The target is a hydrogenase maturation protease from Thermodesulfatator, or possibly one domain of it. The site is a largely helical surface where hydrophobic side chains lie among charged ones, and the binder is a 64-residue, three-helix minibinder.

Target sequence: MNKKTILIGIGNPYLQDDRAGLVVVSRLREMSCPWDLEELYTTGLEVLDKIRGYDEAIIIDAAQWGKEPGTIIELSGEDLRLPHVSSVNTHAMTLGHIIEVGYVAFPEEMPKKLTAYLIEAEKLDEFSYEMSPRVKTAIEKLVSFLEKRWKT

Starting binder: SEDEYERLFEELKAFEVMKDDEEARRAFLRYLRRAAEENGGKNPRFRKFIELVIRLVELFAEEQ

Here is the predicted structure of the unmutated complex.
């Protein structure tokens, strides 16, 4: 198999549920995941440097879209380009703009498939390693889903 | 040219490091608008790229 897949977890390692993307990466590393795995601590242009050259990219991040905490939102690269106005501290709006820049600038180097999984956060108020139970549950659901994906 | 996308992407990354500096932002926006005038009129993809970059620079300011 010559297909290359990267999964990037984005999050602030000290900010409660904003850690969710990093925790997903940690869990996948324990599970013999065949994909390249990266952690990024901010949503920024480095995302493009990490995903250029891959056939598929998967991005995991926390969101505040006003949905029930622990909701997992699946967005394609095309979906990420859509306007989003419901979040105060959303990584999704900045990520969408960055992704669009990448596909216009480097269309042949950008992954043919890009998927984001956003986990609706509950607690983002304090510097703490504590995570809400609903986000923990969402993380384990997502990890299980991703495992089934690479095994098929 | 494809080299111009890579060059401007590198310049955008350099700006990202100083995105909170209003003087740097204004200087970078002037530079981007000039680049759009010089090349964007003849290359729709390059014009779109520059417009997206300008929008992203403005978005960085709004995150303040």
């Amino acid at each position: 198999m010559n297909k290359k897949t990267i999964l990037i977890g984005i999050g602030n390692p000290y900010l409660q549920d904003d850690r969710a993307g990093l925790v997903v990466v940690s869990r996948l590393r324990e599970m013999s995941c065949p994909w390249d795995l990266e952690e990024l601590y901010t949503t920024g242009l480095e995302v493009l440097d990490k995903i250029r050259g891959y056939d598929e990219a998967i991005i995991i991040d926390a969101a505040q879209w006003g949905k029930e905490p622990g909701t997992i939102i699946e967005l394609s690269g095309e979906d990420l380009r859509l306007p989003h106005v419901s979040s105060v501290n959303t990584h999704a709006m900045t990520l969408g703009h960055i992704i669009e820049v990448g596909y216009v600038a480097f269309p042949e180097e950008m992954p043919k498939k890009l998927t984001a999984y956003l986990i609706e956060a509950e607690k983002l108020d304090e510097f703490s390693y504590e995570m809400s139970p609903r986000v923990k549950t969402a993380i384990e659901k997502l990890v299980s889903f991703l495992e089934k994906r690479w095994k098929t | 040219s494809e080299d111009e996308y890579e060059r401007l992407f590198e310049e955008l990354k350099a700006f990202e490091v100083m995105k909170d500096d209003e003087e740097a932002r204004r200087a970078f926006l002037r530079y981007l608008r000039r680049a759009a005038e010089e090349n964007g009129g003849k290359n729709p993809r390059f014009r779109k790229f520059i417009e997206l970059v300008i929008r992203l620079v403005e978005l960085f300011a709004e995150e303040q």

Binder helix 1 lies against target L45, L48, D49, R52 and F106, while helix 3 follows the target from M93 to P107. The structures here are computed models, so every effect on binding is a prediction, not a measurement. A script picks the mutations, always in the binder, and each candidate is built on and compared with the current lead, initially the starting binder.

## Candidate 1

Q: Binder K48 touches target V104 near the like-charged R81, and binder F49 rests on target V101 and A105. What does K48R/F49L do?

A: Computed binding goes up, and this becomes the current lead. R48 keeps V104 and forms a salt bridge with target E100. L49 adds V104 to its contacts, though binder Y5 loses A105. Better charge pairing and a snugger hydrophobic fit may both contribute.

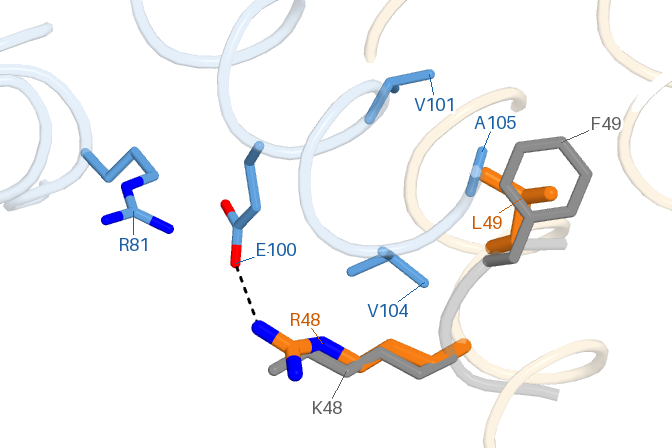
F49L and K48R near target E100, V101, V104 and A105, with old side chains gray, new ones orange and target residues blue. The close-ups each come from a single predicted structure, whose polar contacts are dashed; only those that persist from model to model count as bonds in the text.

## Candidate 2

Q: Binder R45 hydrogen-bonds to the backbone of target V104 and A105 and touches P107. Binder R48 pairs with target E100, and binder E63 hydrogen-bonds to target T94. How does R45I/R48Y/E63Y fare?

A: Predicted affinity is much lower. I45 only grazes V104, Y48 trades the salt bridge for a hydrogen bond, and Y63 touches target T90 but loses T94. Weakened polar anchoring along helix 3 is the likely cost.

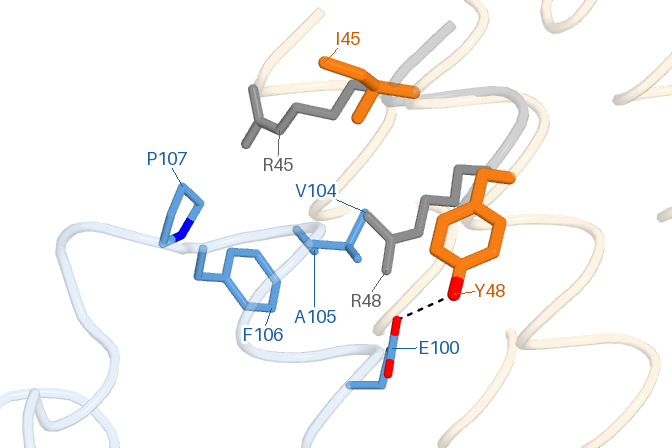
R48Y and R45I beside target E100, V104, A105 and P107.

## Candidate 3

Q: Binder F9 nestles among target L45, L48, D49 and F106, while binder R55 lies against target H97. What happens with F9T/R55L?

A: The pair is strongly disfavored by the calculation. L55 still meets H97, but T9 retains only F106. Threonine is probably too small to cover the patch that the ring spans.

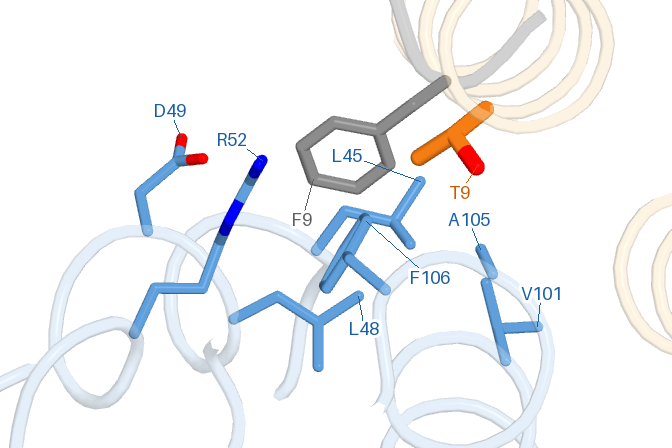
F9T among target L45, L48, D49 and F106.

## Candidate 4

Q: Binder L52 sits on target E100, V101 and V104, and binder F9 occupies the patch around target L48. What comes of F9Y/L52E?

A: It comes out far behind in the prediction, with no reliable bound structure. A glutamate at 52 would face valines and the negative E100, a plausible mismatch, but the two mutations cannot be separated here.

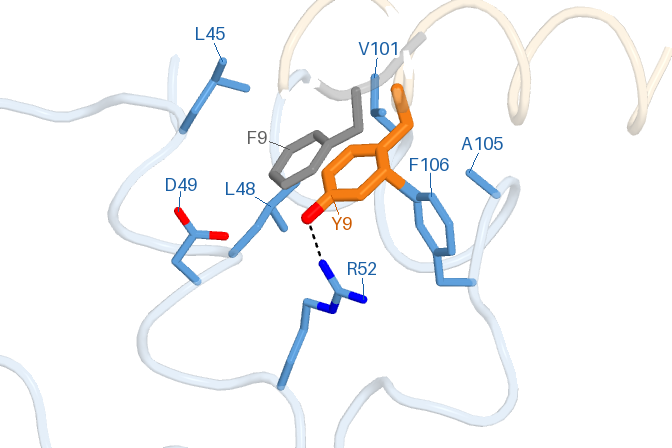
F9Y with target L45, L48, D49 and F106.

## Candidate 5

Q: Binder E6 pairs with target R52 and touches F106, while binder F9 and E16 both contact target L45, E16 with a backbone hydrogen bond. How does E6W/F9W/E16I compare?

A: Computed binding drops sharply, and the model cannot place the binder with confidence. The tryptophans may crowd the interface, and isoleucine's side chain cannot hydrogen-bond.

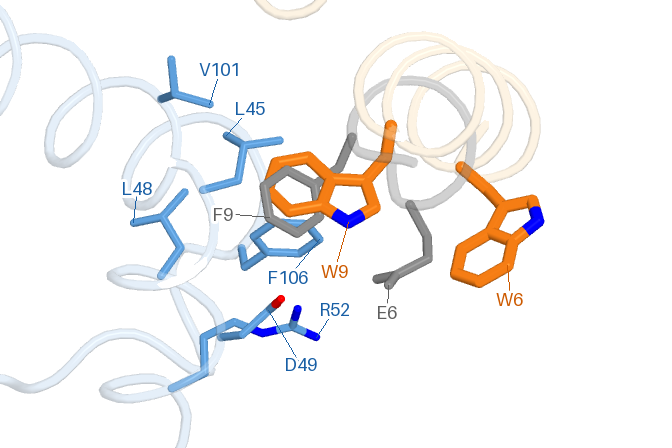
F9W and E6W near target L45, L48, R52 and F106.

## Candidate 6

Q: Binder Y5 skims target A105 and F106, binder F9 covers target L45, L48, D49 and F106, and binder L59 meets target M93 and H97. What is the effect of Y5F/F9Y/L59I?

A: The set is predicted to be helpful and becomes the current lead. Y9 stays against L48, D49 and F106 while hydrogen-bonding to D49 and the L45 backbone. F5 settles on A105, and I59 adds target T94. Tyrosine seems to suit a greasy patch with a polar edge, which points to L52E as the trouble in candidate 4.

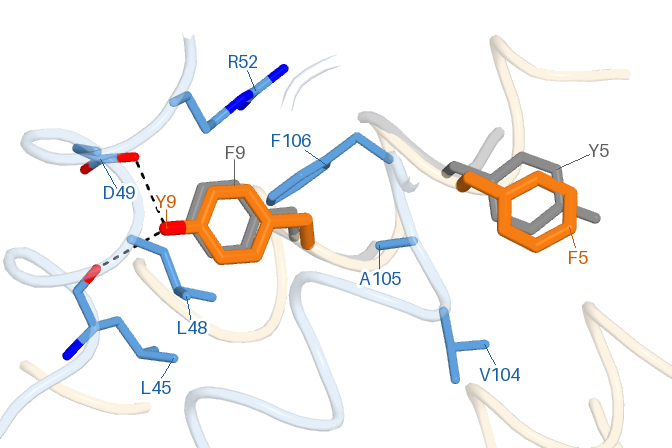
F9Y and Y5F against target L45, L48, D49, A105 and F106.

## Candidate 7

Q: Binder E6 forms a salt bridge with target R52, and binder R34, on helix 2, makes no lasting target contact. Does E6R/R34E matter?

A: Predicted affinity is essentially unchanged, so the current lead stays. R6 sits near the like-charged R52, E34 remains off the interface, and binder F5 loses A105. The salt bridge apparently contributes little, as is common for exposed ion pairs.

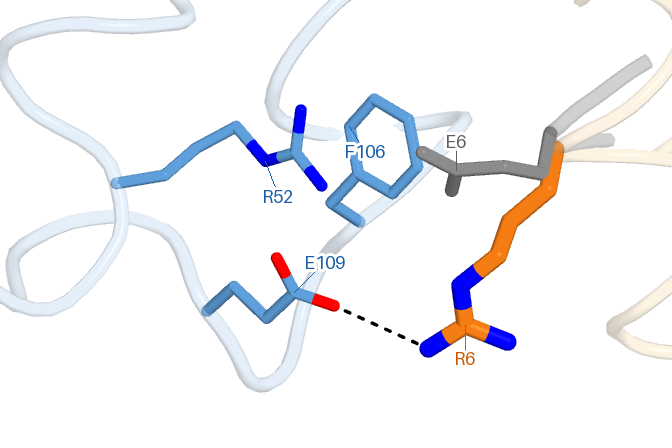
E6R beside target R52, F106 and E109.

## Candidate 8

Q: Binder F5 touches target A105, while binder E16 and E63 hydrogen-bond to the target's L45 backbone and T94, respectively. Where does F5D/E16N/E63K land?

A: It lands far behind in the prediction, without a trustworthy pose. Aspartate brings charge to a nonpolar contact, asparagine shortens the reach at 16, and lysine reverses the charge at 63. Any of these could be responsible.

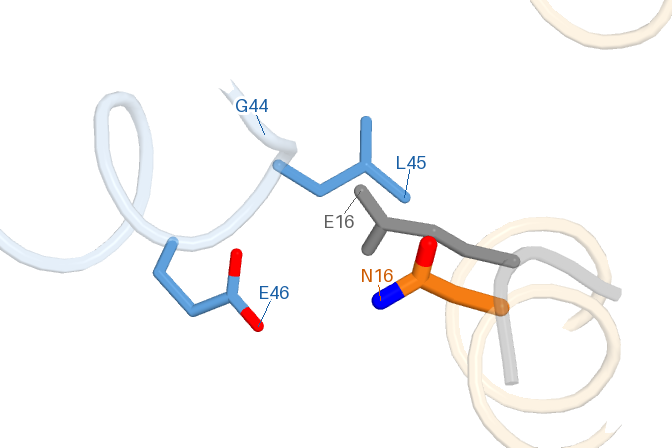
E16N next to target G44, L45 and E46.

## Candidate 9

Q: Binder R45 holds the backbone of target V104 and A105, and binder R48 bridges to target E100. What follows from R45L/R48Y?

A: Computed binding goes down steeply. L45 of the binder touches V104 but makes no hydrogen bonds, and Y48 again hydrogen-bonds to E100 without a charge to pair with it. This echoes candidate 2 with E63 intact, suggesting that at least one of the arginines is important.

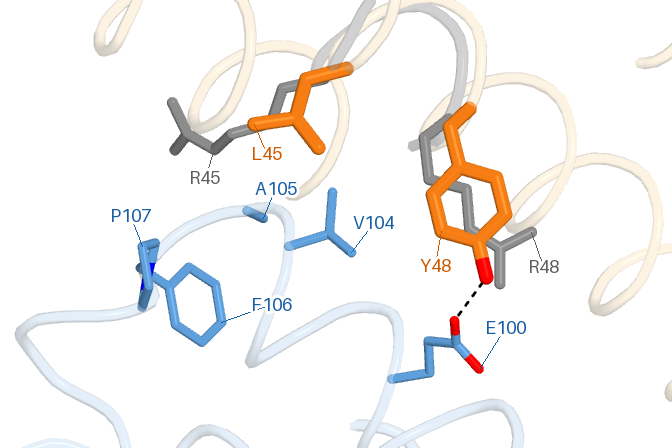
R48Y and R45L near target E100, V104, A105 and P107.

## Candidate 10

Q: Binder L12 and K13 rest on target L45, with K13 also pairing with target D49. Binder L49 covers target V101, V104 and A105. What does the calculation make of L12F/K13G/L49N?

A: The trio is predicted to be very harmful, and no dependable complex emerges. Glycine removes the charged side chain and tends to loosen helices, while asparagine is a poor match for valines. F12's share is unknown.

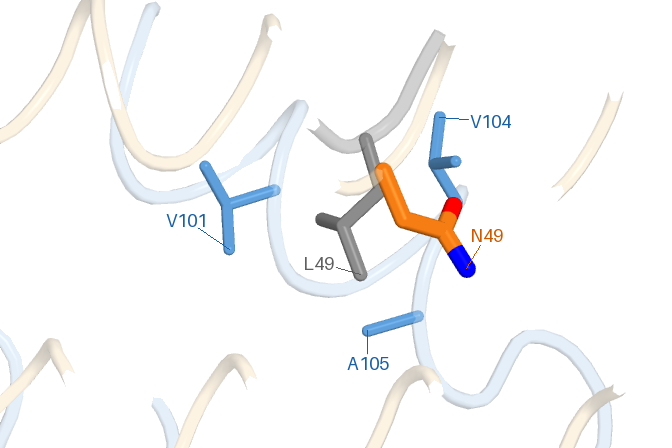
L49N near target V101, V104 and A105, with the variant laid onto the earlier design's pose.

## Candidate 11

Q: Binder E6 pairs with target R52, and binder R55 leans on target H97. What changes with E6R/R55A?

A: The pair is predicted to be harmless but no gain, and is not carried forward. R6 now finds a salt bridge with target E109, while A55 hardly reaches H97. A long side chain at 55 looks dispensable, which makes F9T the likelier cause in candidate 3.

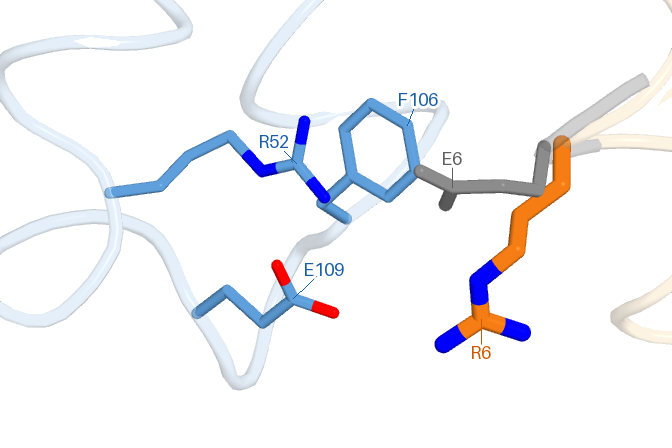
E6R with target R52, F106 and E109.

## Candidate 12

Q: Binder L12 and K13 contact target L45, K13 pairs with target D49, and binder R45 bonds to the target backbone at V104 and A105. How does L12F/K13W/R45Y perform?

A: Predicted affinity is far lower, and the binder's placement is uncertain. The aromatic rings may be too bulky, and they replace the side chains behind the salt bridge and the backbone bonds.

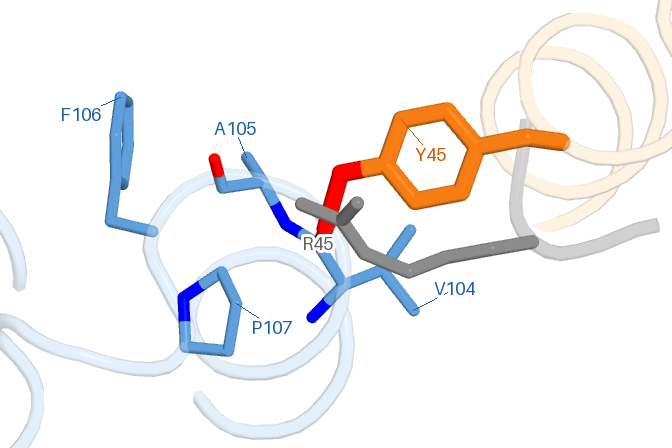
R45Y beside target V104, A105, F106 and P107.

## Candidate 13

Q: Binder E6 pairs with target R52, whereas binder Y31 on helix 2 and F60 on helix 3 have no consistent target contact. What about E6R/Y31K/F60W?

A: This candidate is favored by the calculation and becomes the current lead. W60 reaches target L45, R6 just brushes target F106 and E109, and K31 stays off the interface. Binder F5 loses A105. Since earlier E6R candidates were neutral, the larger ring covering L45 is a likely source of the gain, though Y31K could contribute.

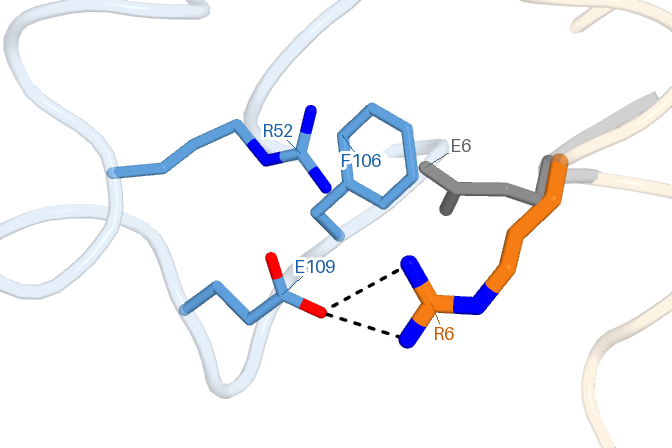
E6R near target R52, F106 and E109.

## Candidate 14

Q: Binder Y9 hydrogen-bonds to target D49 and the L45 backbone, binder E16 also bonds to that backbone, and binder I59 touches target M93 and H97. What results from Y9W/E16A/I59T?

A: Computed binding goes down markedly. W9 lies against target L45, L48 and F106 without tyrosine's hydrogen bonds, and A16 scarcely touches L45. T59 gains a hydrogen bond to H97, apparently too little to offset the losses on helix 1.

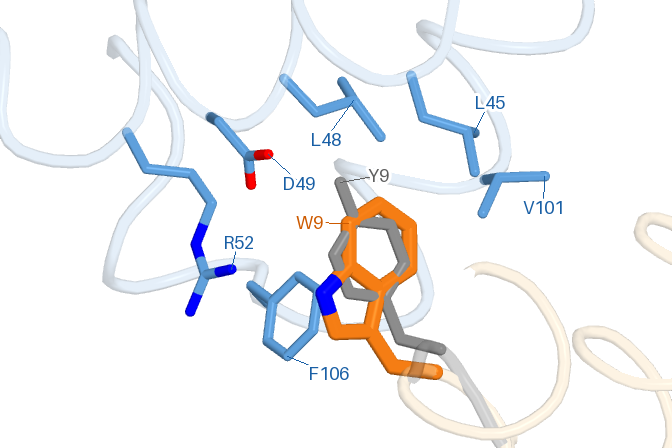
Y9W among target L45, L48, D49 and F106.

## Candidate 15

Q: Binder Y9 fills the patch at target L48, D49 and F106, binder R55 meets target H97, and binder E62 grazes target M93. How does Y9R/R55H/E62D turn out?

A: It is heavily disfavored by the calculation. R9 keeps only F106 and brings positive charge close to target R52. H55 still touches H97, and D62 falls away from the target. Losing the ring at 9 is the most plausible cause.

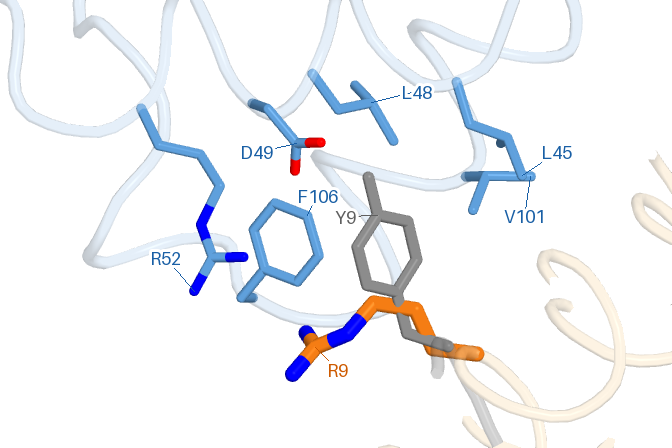
Y9R near target L48, D49, R52 and F106.

## Candidate 16

Q: Binder R6 brushes target F106 and E109, binder R45 bonds to the target's V104 and A105 backbone, and binder L49 covers target V101, V104 and A105. What does R6H/R45K/L49R bring?

A: It comes out well behind in the prediction. H6 hydrogen-bonds to the A105 backbone, but K45 makes no stable contact, R49 keeps only V104, and binder R48 loses its salt bridge to target E100. Positive charge alone seems insufficient at 45 and probably unwelcome at 49.

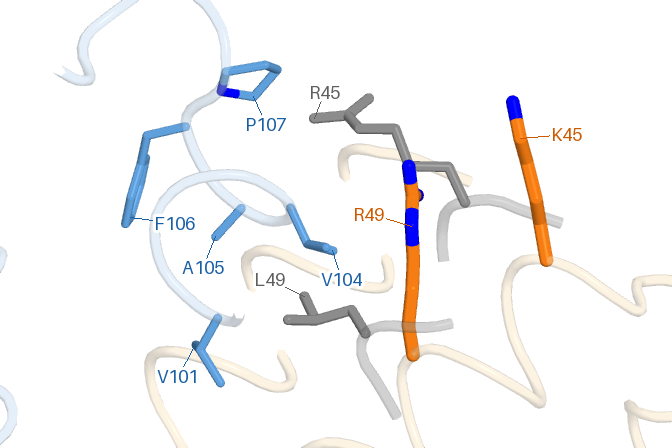
L49R and R45K by target V101, V104, A105 and P107.

## What this target wants

The best design is candidate 13, which carries Y5F/E6R/F9Y/Y31K/K48R/F49L/L59I/F60W. It comes out far ahead of the starting binder in the prediction, with a confidently modelled interface.

Final binder: SEDEFRRLYEELKAFEVMKDDEEARRAFLRKLRRAAEENGGKNPRFRRLIELVIRLVEIWAEEQ

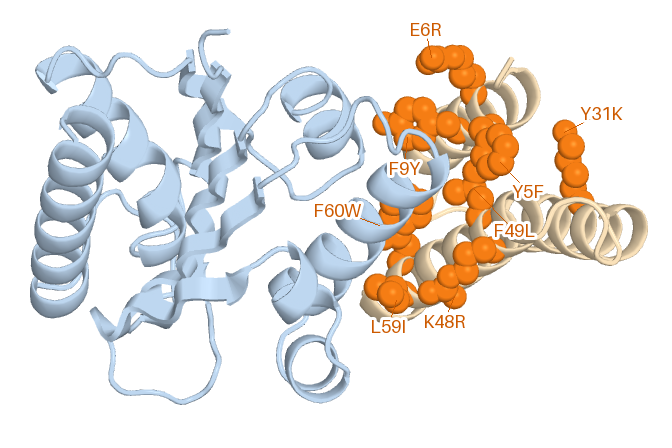
The final complex, with the target pale blue, the binder pale orange and side chains that differ from the start as orange spheres.

Every candidate combines mutations, so single-position lessons are inferences. On helix 1, the predictions favor tyrosine at binder position 9, with its ring on target L48 and F106 and its hydroxyl available to D49 and the L45 backbone. They also favor surrounding target L45 with binder L12, K13, E16 and, from helix 3, W60, while K13 pairs with target D49.

On helix 3, they favor arginine at 45 for the target backbone and at 48 for target E100. Binder positions 49, 52, 56 and 59 carry aliphatic side chains along the target's M93 to A105 stretch, and binder E63 hydrogen-bonds to target T94. Positions 6 and 55 look more forgiving.

The predictions argue against threonine, arginine or tryptophan at binder position 9, polar or charged residues at 49 and 52, and replacing K13, E16 or R45. Overall, they favor hydrophobic side chains on the target's leucines and valines, bordered by polar groups that reach its acidic residues and exposed backbone.